Engineer: Which surface does this minibinder cover on its target, the CRIC domain of the human CNK3/IPCEF1 fusion protein?

The target sequence: NMKNLVLKLRASSHNLQNYISSRRKSPAYDGNTSRKAPNEFLTSVVELIGAAKALLAWLDRAPFTGITDFSVTKNKIIQLCLDLTTTVQKDCFVA

The starting binder: DFEEVDEALDEIEEEAEEVEEEGSESSVERFLEKIARFLQLLAAVIRKAIAENPEFAAYFLSGEEEEQ

Backbone model:
């Protein structure tokens, strides 16, 4: 349901914030963590984008379909998700 | 910093409760606006984090050279 999706979004954001904060505090000390950190960073971004997409999909159901199908704000959210996905894939993709 | 991101999440959570209770067109549009704001703020944080640690980009991009 929607509340669970919002909680998932908060959890993903919290993980990203913790990772970024950890890097700022100990940038040179964690050589091994540097390699693990890209994976954790990527996973958290993917989970966050997934949670945002799931929220939009939940809202695409009745009775909200007329609002969400043509909402400029929904299109902006989709564009932001695509921009983040592209950024992460180009900058952080291993394969 | 992350204060604005956390505030945006709080607003999303508050608006989600209103959408569940009211389900009105205005509550849904406000919910979408809160999500959009959150994503904008977080995207800026992510871009800044990548810029502060260019090794993320160089490390992954160097692993896949563009064939010319």
């Amino acid at each position: 349901n929607m509340k669970n999706l919002v909680l998932k979004l908060r959890a993903s954001s919290h993980n990203l914030q913790n990772y970024i904060s950890s890097r700022r505090k100990s940038p040179a000390y964690d050589g091994n963590t540097s390699r693990k950190a890209p994976n954790e960073f990527l996973t958290s971004v993917v989970e966050l984008i997934g949670a945002a997409k799931a929220l939009l999909a939940w809202l695409d159901r009745a009775p909200f379909t007329g609002i969400t199908d043509f909402s400029v704000t929904k299109n902006k959210i989709i564009q932001l998700c695509l921009d983040l996905t592209t950024t992460v894939q180009k900058d952080c993709f291993v394969a | 910093d992350f204060e604005e991101v956390d505030e945006a999440l709080d607003e999303i959570e508050e608006e989600a409760e209103e959408v569940e209770e009211e389900g009105s067109e205005s509550s849904v549009e406000r919910f979408l606006e809160k999500i959009a704001r959150f994503l904008q703020l977080l995207a800026a944080v992510i871009r800044k984090a990548i810029a502060e640690n260019p090794e993320f980009a160089a490390y992954f991009l160097s692993g896949e050279e563009e064939e010319q």

Analyst: A mostly helical, hydrophobic face with scattered polar and basic side chains, which the binder meets with three helices. All structures and binding changes here are computed, not measured. I mark target residues as such; all others are the binder's.

Engineer: Judge the design with p.Ala16Tyr, p.Gln40Trp and p.Tyr59Glu: does binding drop?

Analyst: Yes, predicted binding drops sharply, so the start remains the running best. Originally, Ala16 in helix 1 meets target Met2, Gln40 in helix 2 meets target Lys76, and Tyr59 in helix 3 grazes target Arg35. The mutant has no reliable placement, so the cause is unclear.

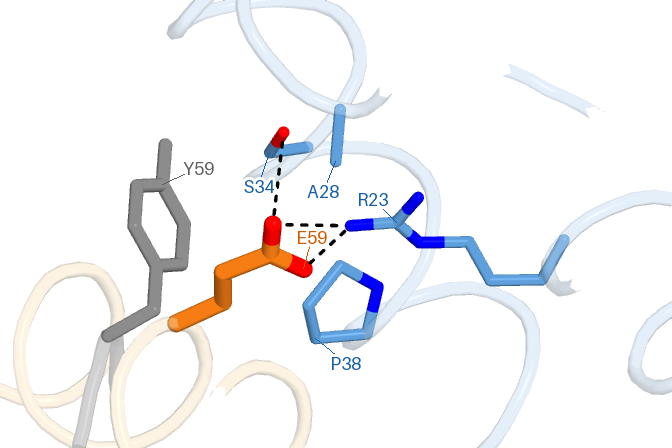
Mutation p.Tyr59Glu, old binder overlaid on the new pose, with the old side chain gray, the new orange, and target Arg23, Ala28, Ser34 and Pro38 blue. These views use one predicted model apiece and draw its polar contacts as dashes; the discussion ignores those that don't recur across predictions.

Engineer: With p.Ser24Thr and p.Leu42Gln, is binding tightened or loosened?

Analyst: Tightened, by the predictions, making this the running best. Leu42 in helix 2 rests against target Leu16 and Leu48; glutamine keeps the latter contact and hydrogen-bonds to target Ser13. Satisfying a hydroxyl amid hydrophobic neighbours plausibly helps, though loop residue Thr24 also newly brushes target Ile67.

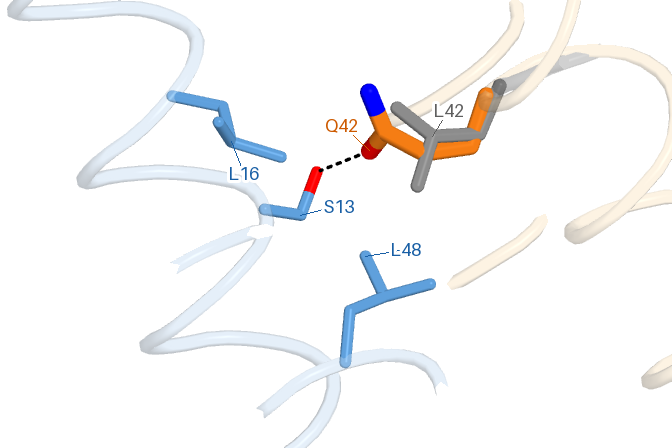
Mutation p.Leu42Gln with target Ser13, Leu16 and Leu48.

Engineer: Should p.Val19Leu, p.Lys48Gly and p.Phe60Leu be avoided?

Analyst: Not necessarily; together they're predicted to be neutral, and neutral sets aren't carried forward. Position 19 still covers target Met2 and Phe64, while position 60 moves from target Phe93 to target Leu42, Asp91 and Cys92. Gly48 removes a like charge near target Arg24, but may destabilize helix 2.

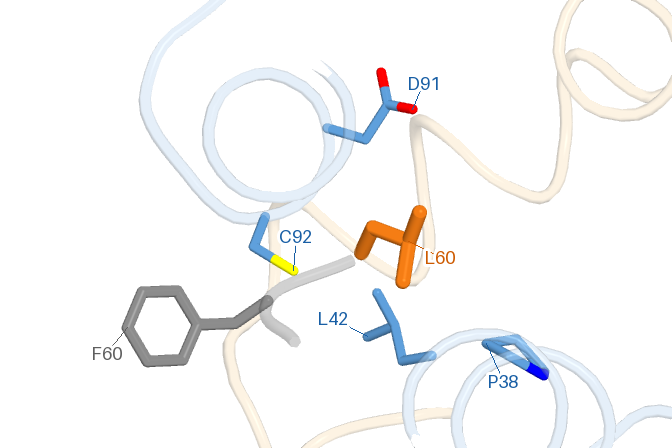
Overlay of p.Phe60Leu with target Pro38, Leu42, Asp91 and Cys92.

Engineer: Judge p.Glu33Met with p.Tyr59Phe: does binding drop?

Analyst: No, modelled binding holds steady. Either side chain at 33 touches target Thr73. Tyr59 skims target Arg35 and Pro38, whereas phenylalanine settles against target Pro38 and Leu42, without evident benefit.

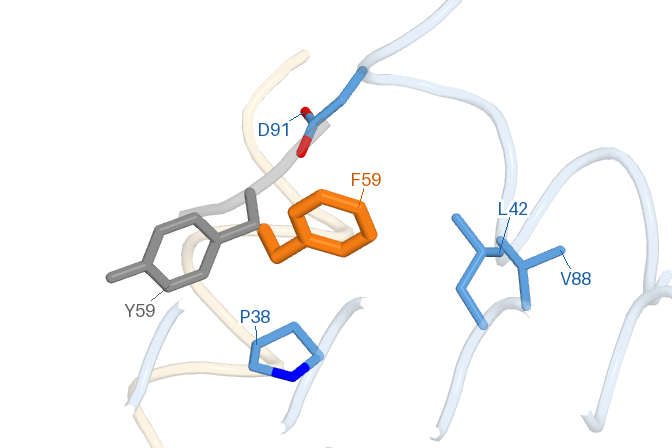
Overlay of p.Tyr59Phe with target Pro38, Leu42, Val88 and Asp91.

Engineer: Do p.Leu9Val, p.Gln40Ser and p.Arg47Glu tighten or loosen binding?

Analyst: They loosen predicted binding greatly and are discarded. Beforehand, Leu9 lies against target Leu9 and Arg10, Gln40 against target Leu80, and Arg47 just reaches target Asp83 and Thr87. Shorter side chains may lose packing, and glutamate may repel the aspartate, but no trustworthy pose emerges to support either idea.

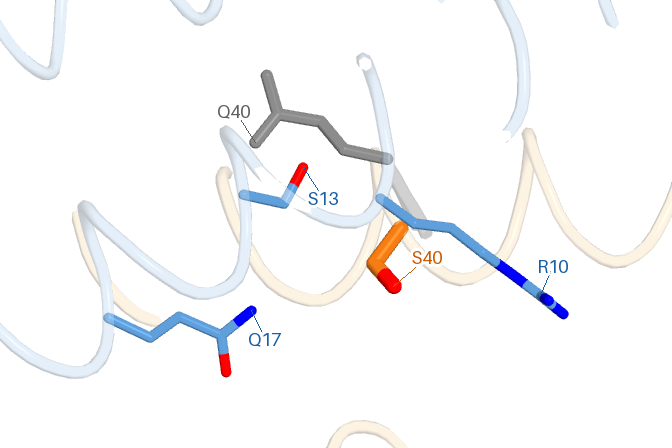
Overlay of p.Gln40Ser with target Arg10, Ser13 and Gln17.

Engineer: Should p.Glu25Ala with p.Ile46Leu be avoided?

Analyst: Yes, computed binding drops. Ile46 in helix 2 nestles among target Leu16, Phe41, Val45 and Leu84, while leucine reaches only the phenylalanine, suggesting that shape matters in this pocket. Position 25 also switches from target Ile67 to target Thr68, so blame is uncertain.

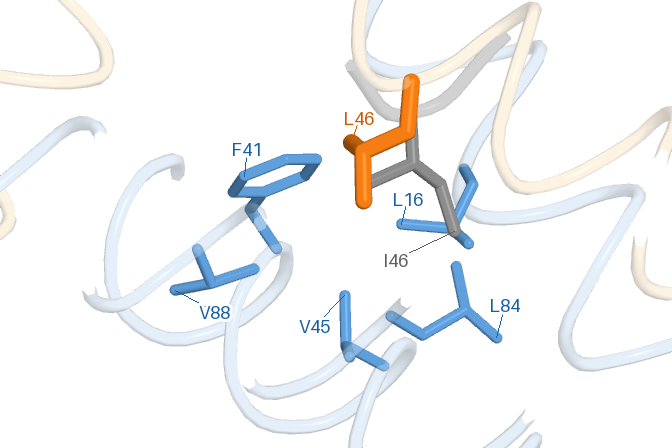
Mutation p.Ile46Leu with target Leu16, Phe41, Val45 and Leu84.

Engineer: Judge p.Ala36Tyr, p.Glu55Val and p.Tyr59Gln: does binding fall?

Analyst: No, it's predicted to hold. Tyr36 extends alanine's contact with target Ile77 to target Lys76 and Leu80. Val55 exchanges a salt bridge to target Arg23 for packing, and position 59 stays peripheral. Gains and losses may cancel.

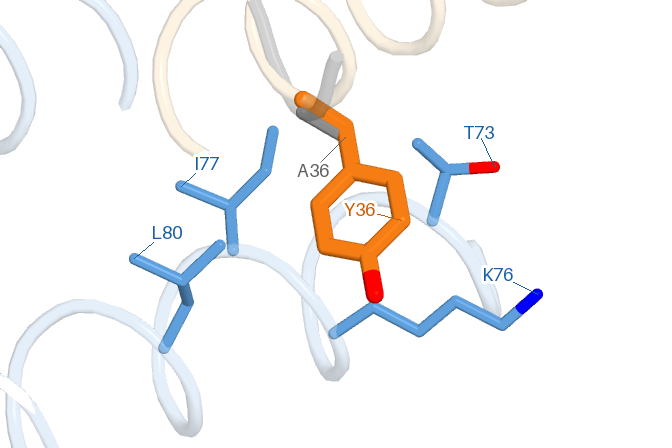
Mutation p.Ala36Tyr with target Lys76, Ile77 and Leu80.

Engineer: With p.Glu13Leu and p.Ala58Val, is binding tighter or looser?

Analyst: Seemingly neither, as modelled. Leu13 in helix 1 touches target Val6 and Arg10 but loses glutamate's salt bridge to that arginine. Val58 reaches target Val94, where alanine has no stable partner. The bridge may be dispensable, or compensated.

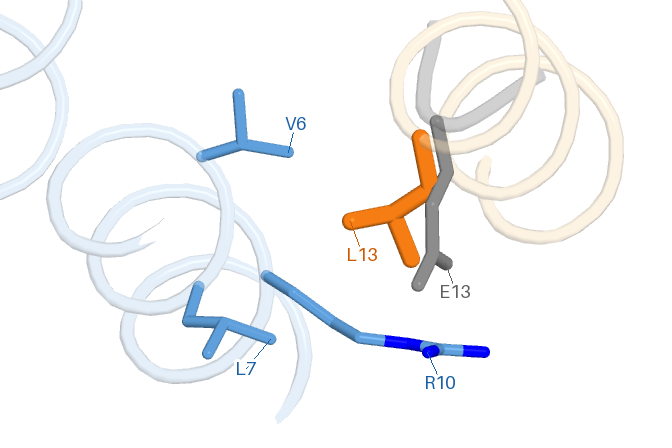
Mutation p.Glu13Leu with target Val6, Leu7 and Arg10.

Engineer: Should I avoid p.Ala16Phe, p.Phe31Val and p.Ala57Phe?

Analyst: Not necessarily; expected binding is similar. Shrinking Phe31 loses target Met2 and Val6, leaving target Leu59. Phe16 keeps target Met2 and adds target Lys3, while Phe57, marginal as alanine, meets target Arg23, Phe41 and Cys92. The added rings may repay the lost one.

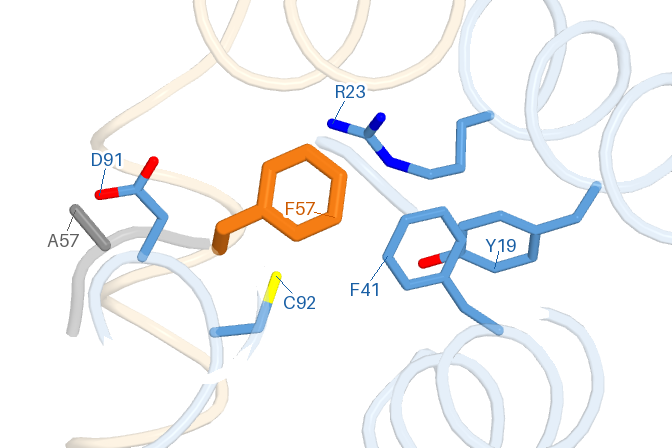
Overlay of p.Ala57Phe with target Arg23, Phe41 and Cys92.

Engineer: Judge the design with p.Glu13Phe and p.Ala58Phe: does binding drop?

Analyst: No, the prediction holds steady. Phe13 retains target Val6 without the salt bridge to target Arg10, and position 58 still lacks a lasting contact. That bridge again looks expendable, although Arg47 now pairs with target Asp83.

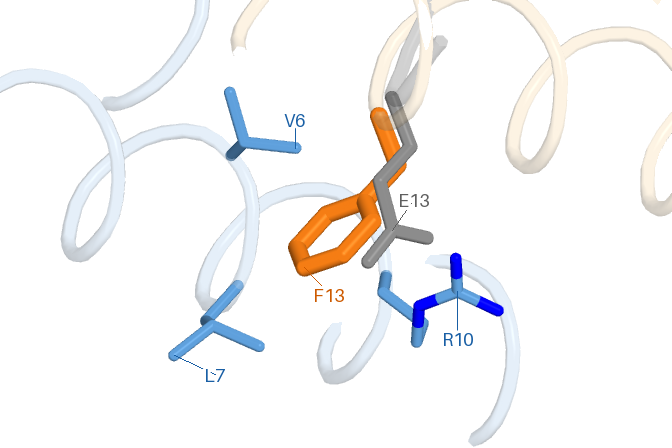
Mutation p.Glu13Phe with target Val6, Leu7 and Arg10.

Engineer: With p.Gln42Ala and p.Ile46Ala, is binding tightened or loosened?

Analyst: Loosened, by the look of the model, so neither stays. Ala42 loses the hydrogen bond to target Ser13 and scarcely reaches target Leu48. Ala46 keeps only target Phe41 from its pocket. Both truncations probably leave gaps at the centre, though their shares can't be separated.

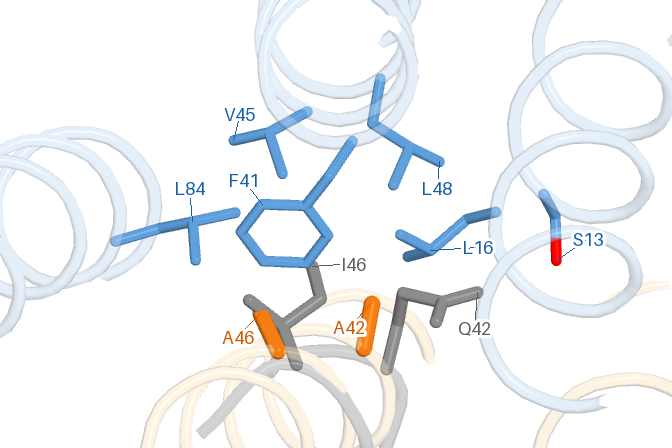
Mutations p.Gln42Ala and p.Ile46Ala with target Ser13, Leu16, Phe41 and Leu48.

Engineer: Should p.Glu20Lys and p.Arg47Thr be avoided?

Analyst: Not necessarily; they're computed as neutral. Position 20 leans on target Met2 with either charge, presumably through its aliphatic stem. Thr47 gives up only glancing contacts with target Asp83 and Thr87.

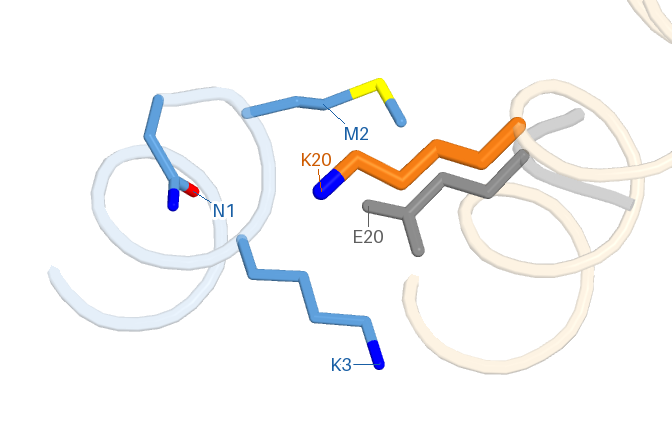
Mutation p.Glu20Lys with target Asn1, Met2 and Lys3.

Engineer: Judge p.Phe38Val, p.Ile50Lys and p.Phe56Tyr: does binding drop?

Analyst: Yes, predicted binding drops, and the running best stands. Phe38 in helix 2 covers target Leu9, Ser13 and Leu48; valine merely grazes the serine. Lys50 trades packing against target Phe41 and Asp91 for a hydrogen bond to target Thr87's backbone. Tyr56 keeps target Tyr19 but leaves target Pro38 and Phe41 for target Arg23. Lost hydrophobic coverage is a likely cause, though the whole binder also shifts.

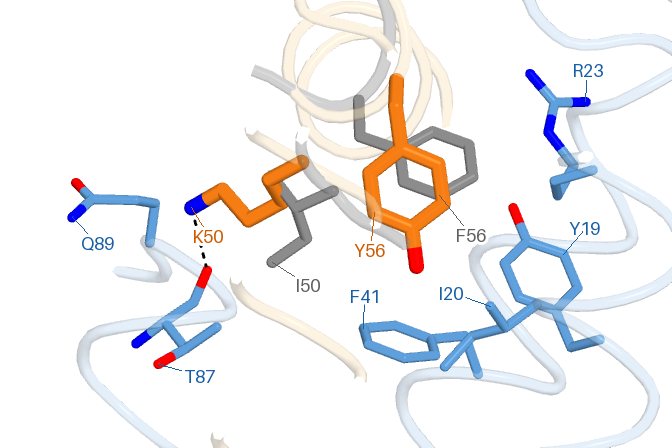
Overlay of p.Phe56Tyr and p.Ile50Lys with target Tyr19, Arg23, Phe41 and Thr87.

Engineer: With p.Val5Ile, p.Asn53Asp and p.Phe56Leu, is binding tightened or loosened?

Analyst: Tightened, as modelled, and all three join the running best. In the loop, Asp53 turns a hydrogen bond with target Arg23 into a salt bridge. Leu56 keeps phenylalanine's partners, target Tyr19, Pro38 and Phe41, and position 5 still skims target Ser13 and Gln17. Charge pairing or a better fit could contribute.

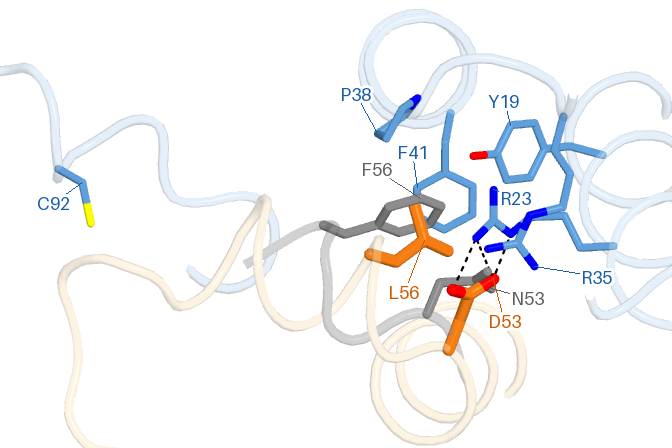
Mutations p.Phe56Leu and p.Asn53Asp with target Tyr19, Arg23, Pro38 and Phe41.

Engineer: Should p.Asp53Asn with p.Ser62Gly be avoided?

Analyst: Not necessarily; predicted binding is about level, and Asp53 stays. Asparagine loses the salt bridge and hardly reaches target Arg23, while Gly62 newly brushes target Asp91. This suggests the bridge alone doesn't explain the preceding gain.

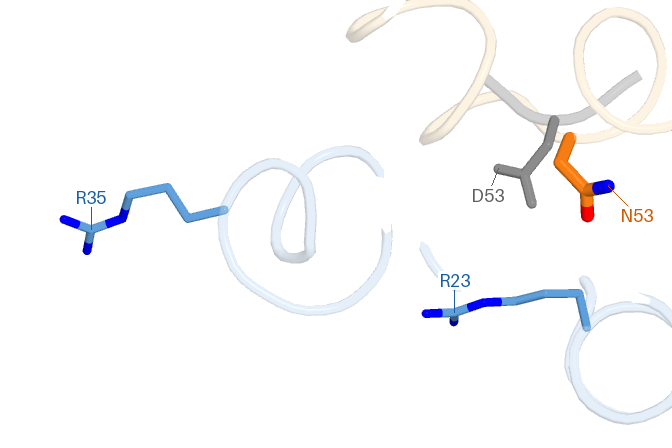
Mutation p.Asp53Asn with target Arg23 and Arg35.

Engineer: Judge p.Ala36Val, p.Gln42Glu and p.Tyr59Phe: does binding fall?

Analyst: No, computed binding holds. Glu42 loses target Leu16 but preserves the hydrogen bond to target Ser13, consistent with that site suiting a polar tip. Val36 adds target Lys76, and Phe59 spreads from target Pro38 onto target Asn39, Leu42 and Lys90, for no net gain.

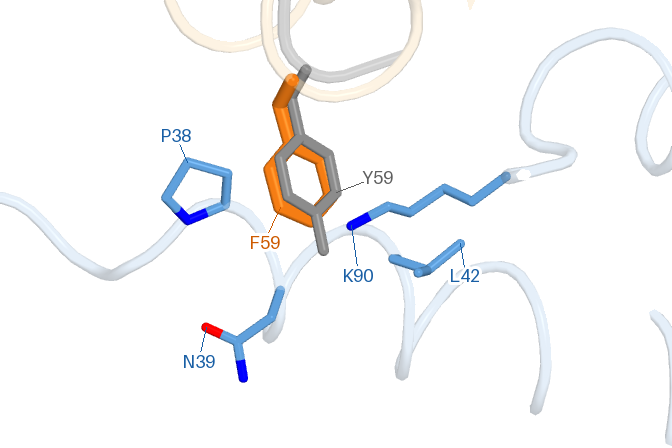
Mutation p.Tyr59Phe with target Pro38, Asn39, Leu42 and Lys90.

Engineer: Do p.Asp6Asn, p.Glu25Ala and p.Gln40Arg tighten or loosen binding?

Analyst: They tighten predicted binding slightly, giving a new running best. Asn6 retains the hydrogen bond to target Gln17, and Ala25 still touches target Ile67. Position 40, hydrogen-bonded to target Lys76 beforehand, now lies along target Leu80. These contacts don't clearly explain the gain, but alanine's acceptance at 25 points to p.Ile46Leu as the likelier problem in their earlier pairing.

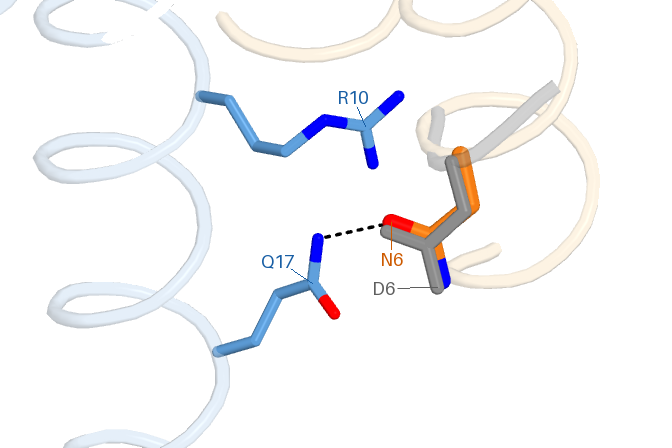
Mutation p.Asp6Asn with target Arg10 and Gln17.

Engineer: Should p.Leu32Met and p.Gly63Pro be avoided?

Analyst: Not necessarily; they're neutral in the model. Flexible Met32 keeps leucine's partners, target Leu59, Thr73 and Ile77, and adds target Thr68 and Lys74, while Phe31 loses target Val6. Position 63 just swaps a faint contact with target Lys90 for one with target Val94.

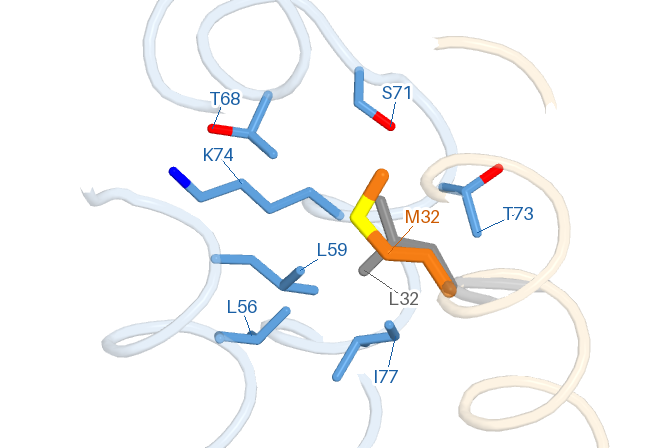
Mutation p.Leu32Met with target Leu59, Thr68, Thr73, Lys74 and Ile77.

Engineer: Which design is best overall?

Analyst: The one carrying p.Val5Ile, p.Asp6Asn, p.Ser24Thr, p.Glu25Ala, p.Gln40Arg, p.Leu42Gln, p.Asn53Asp and p.Phe56Leu. It's predicted to bind far better than the start, with moderate confidence in its interface.

Its sequence: DFEEINEALDEIEEEAEEVEEEGTASSVERFLEKIARFLRLQAAVIRKAIAEDPELAAYFLSGEEEEQ

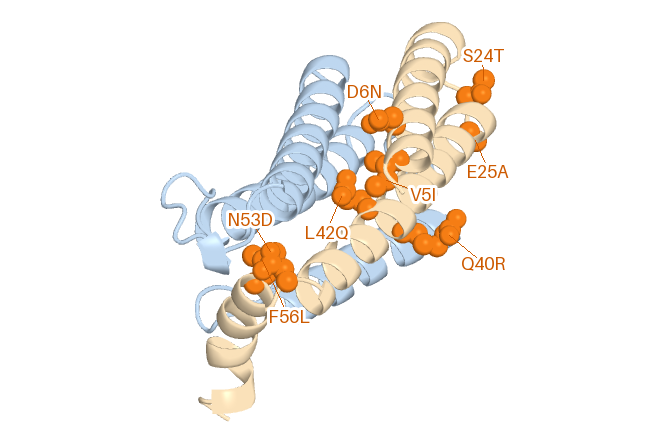
The final complex, target pale blue and binder pale orange, with side chains that differ from the start as orange spheres.

Engineer: What does this target want from a binder?

Analyst: The predictions favor a hydrophobic stripe along helix 2: Phe31, Leu32, Phe38, Leu39, Ile46 and Ile50. Isoleucine seems to fit the pocket at 46 better than leucine or alanine. Within that stripe, they favor a polar tip at 42, such as glutamine, that reaches target Ser13.

On the flanks, the favored design has Leu9 against target Leu9 and Arg10, a hydrogen-bonding residue at 6 for target Gln17, and leucine at 56 against target Tyr19, Pro38 and Phe41. Acidic residues at 13, 53 and 55 pair with target arginines, though each bridge appears replaceable.

Because the mutations come in groups, these preferences are inferences. The predictions lean against shrinking 9, 38, 42 or 46 and against pulling 50 and 56 away from target Phe41, and they show little reward for simply adding bulk at the rim.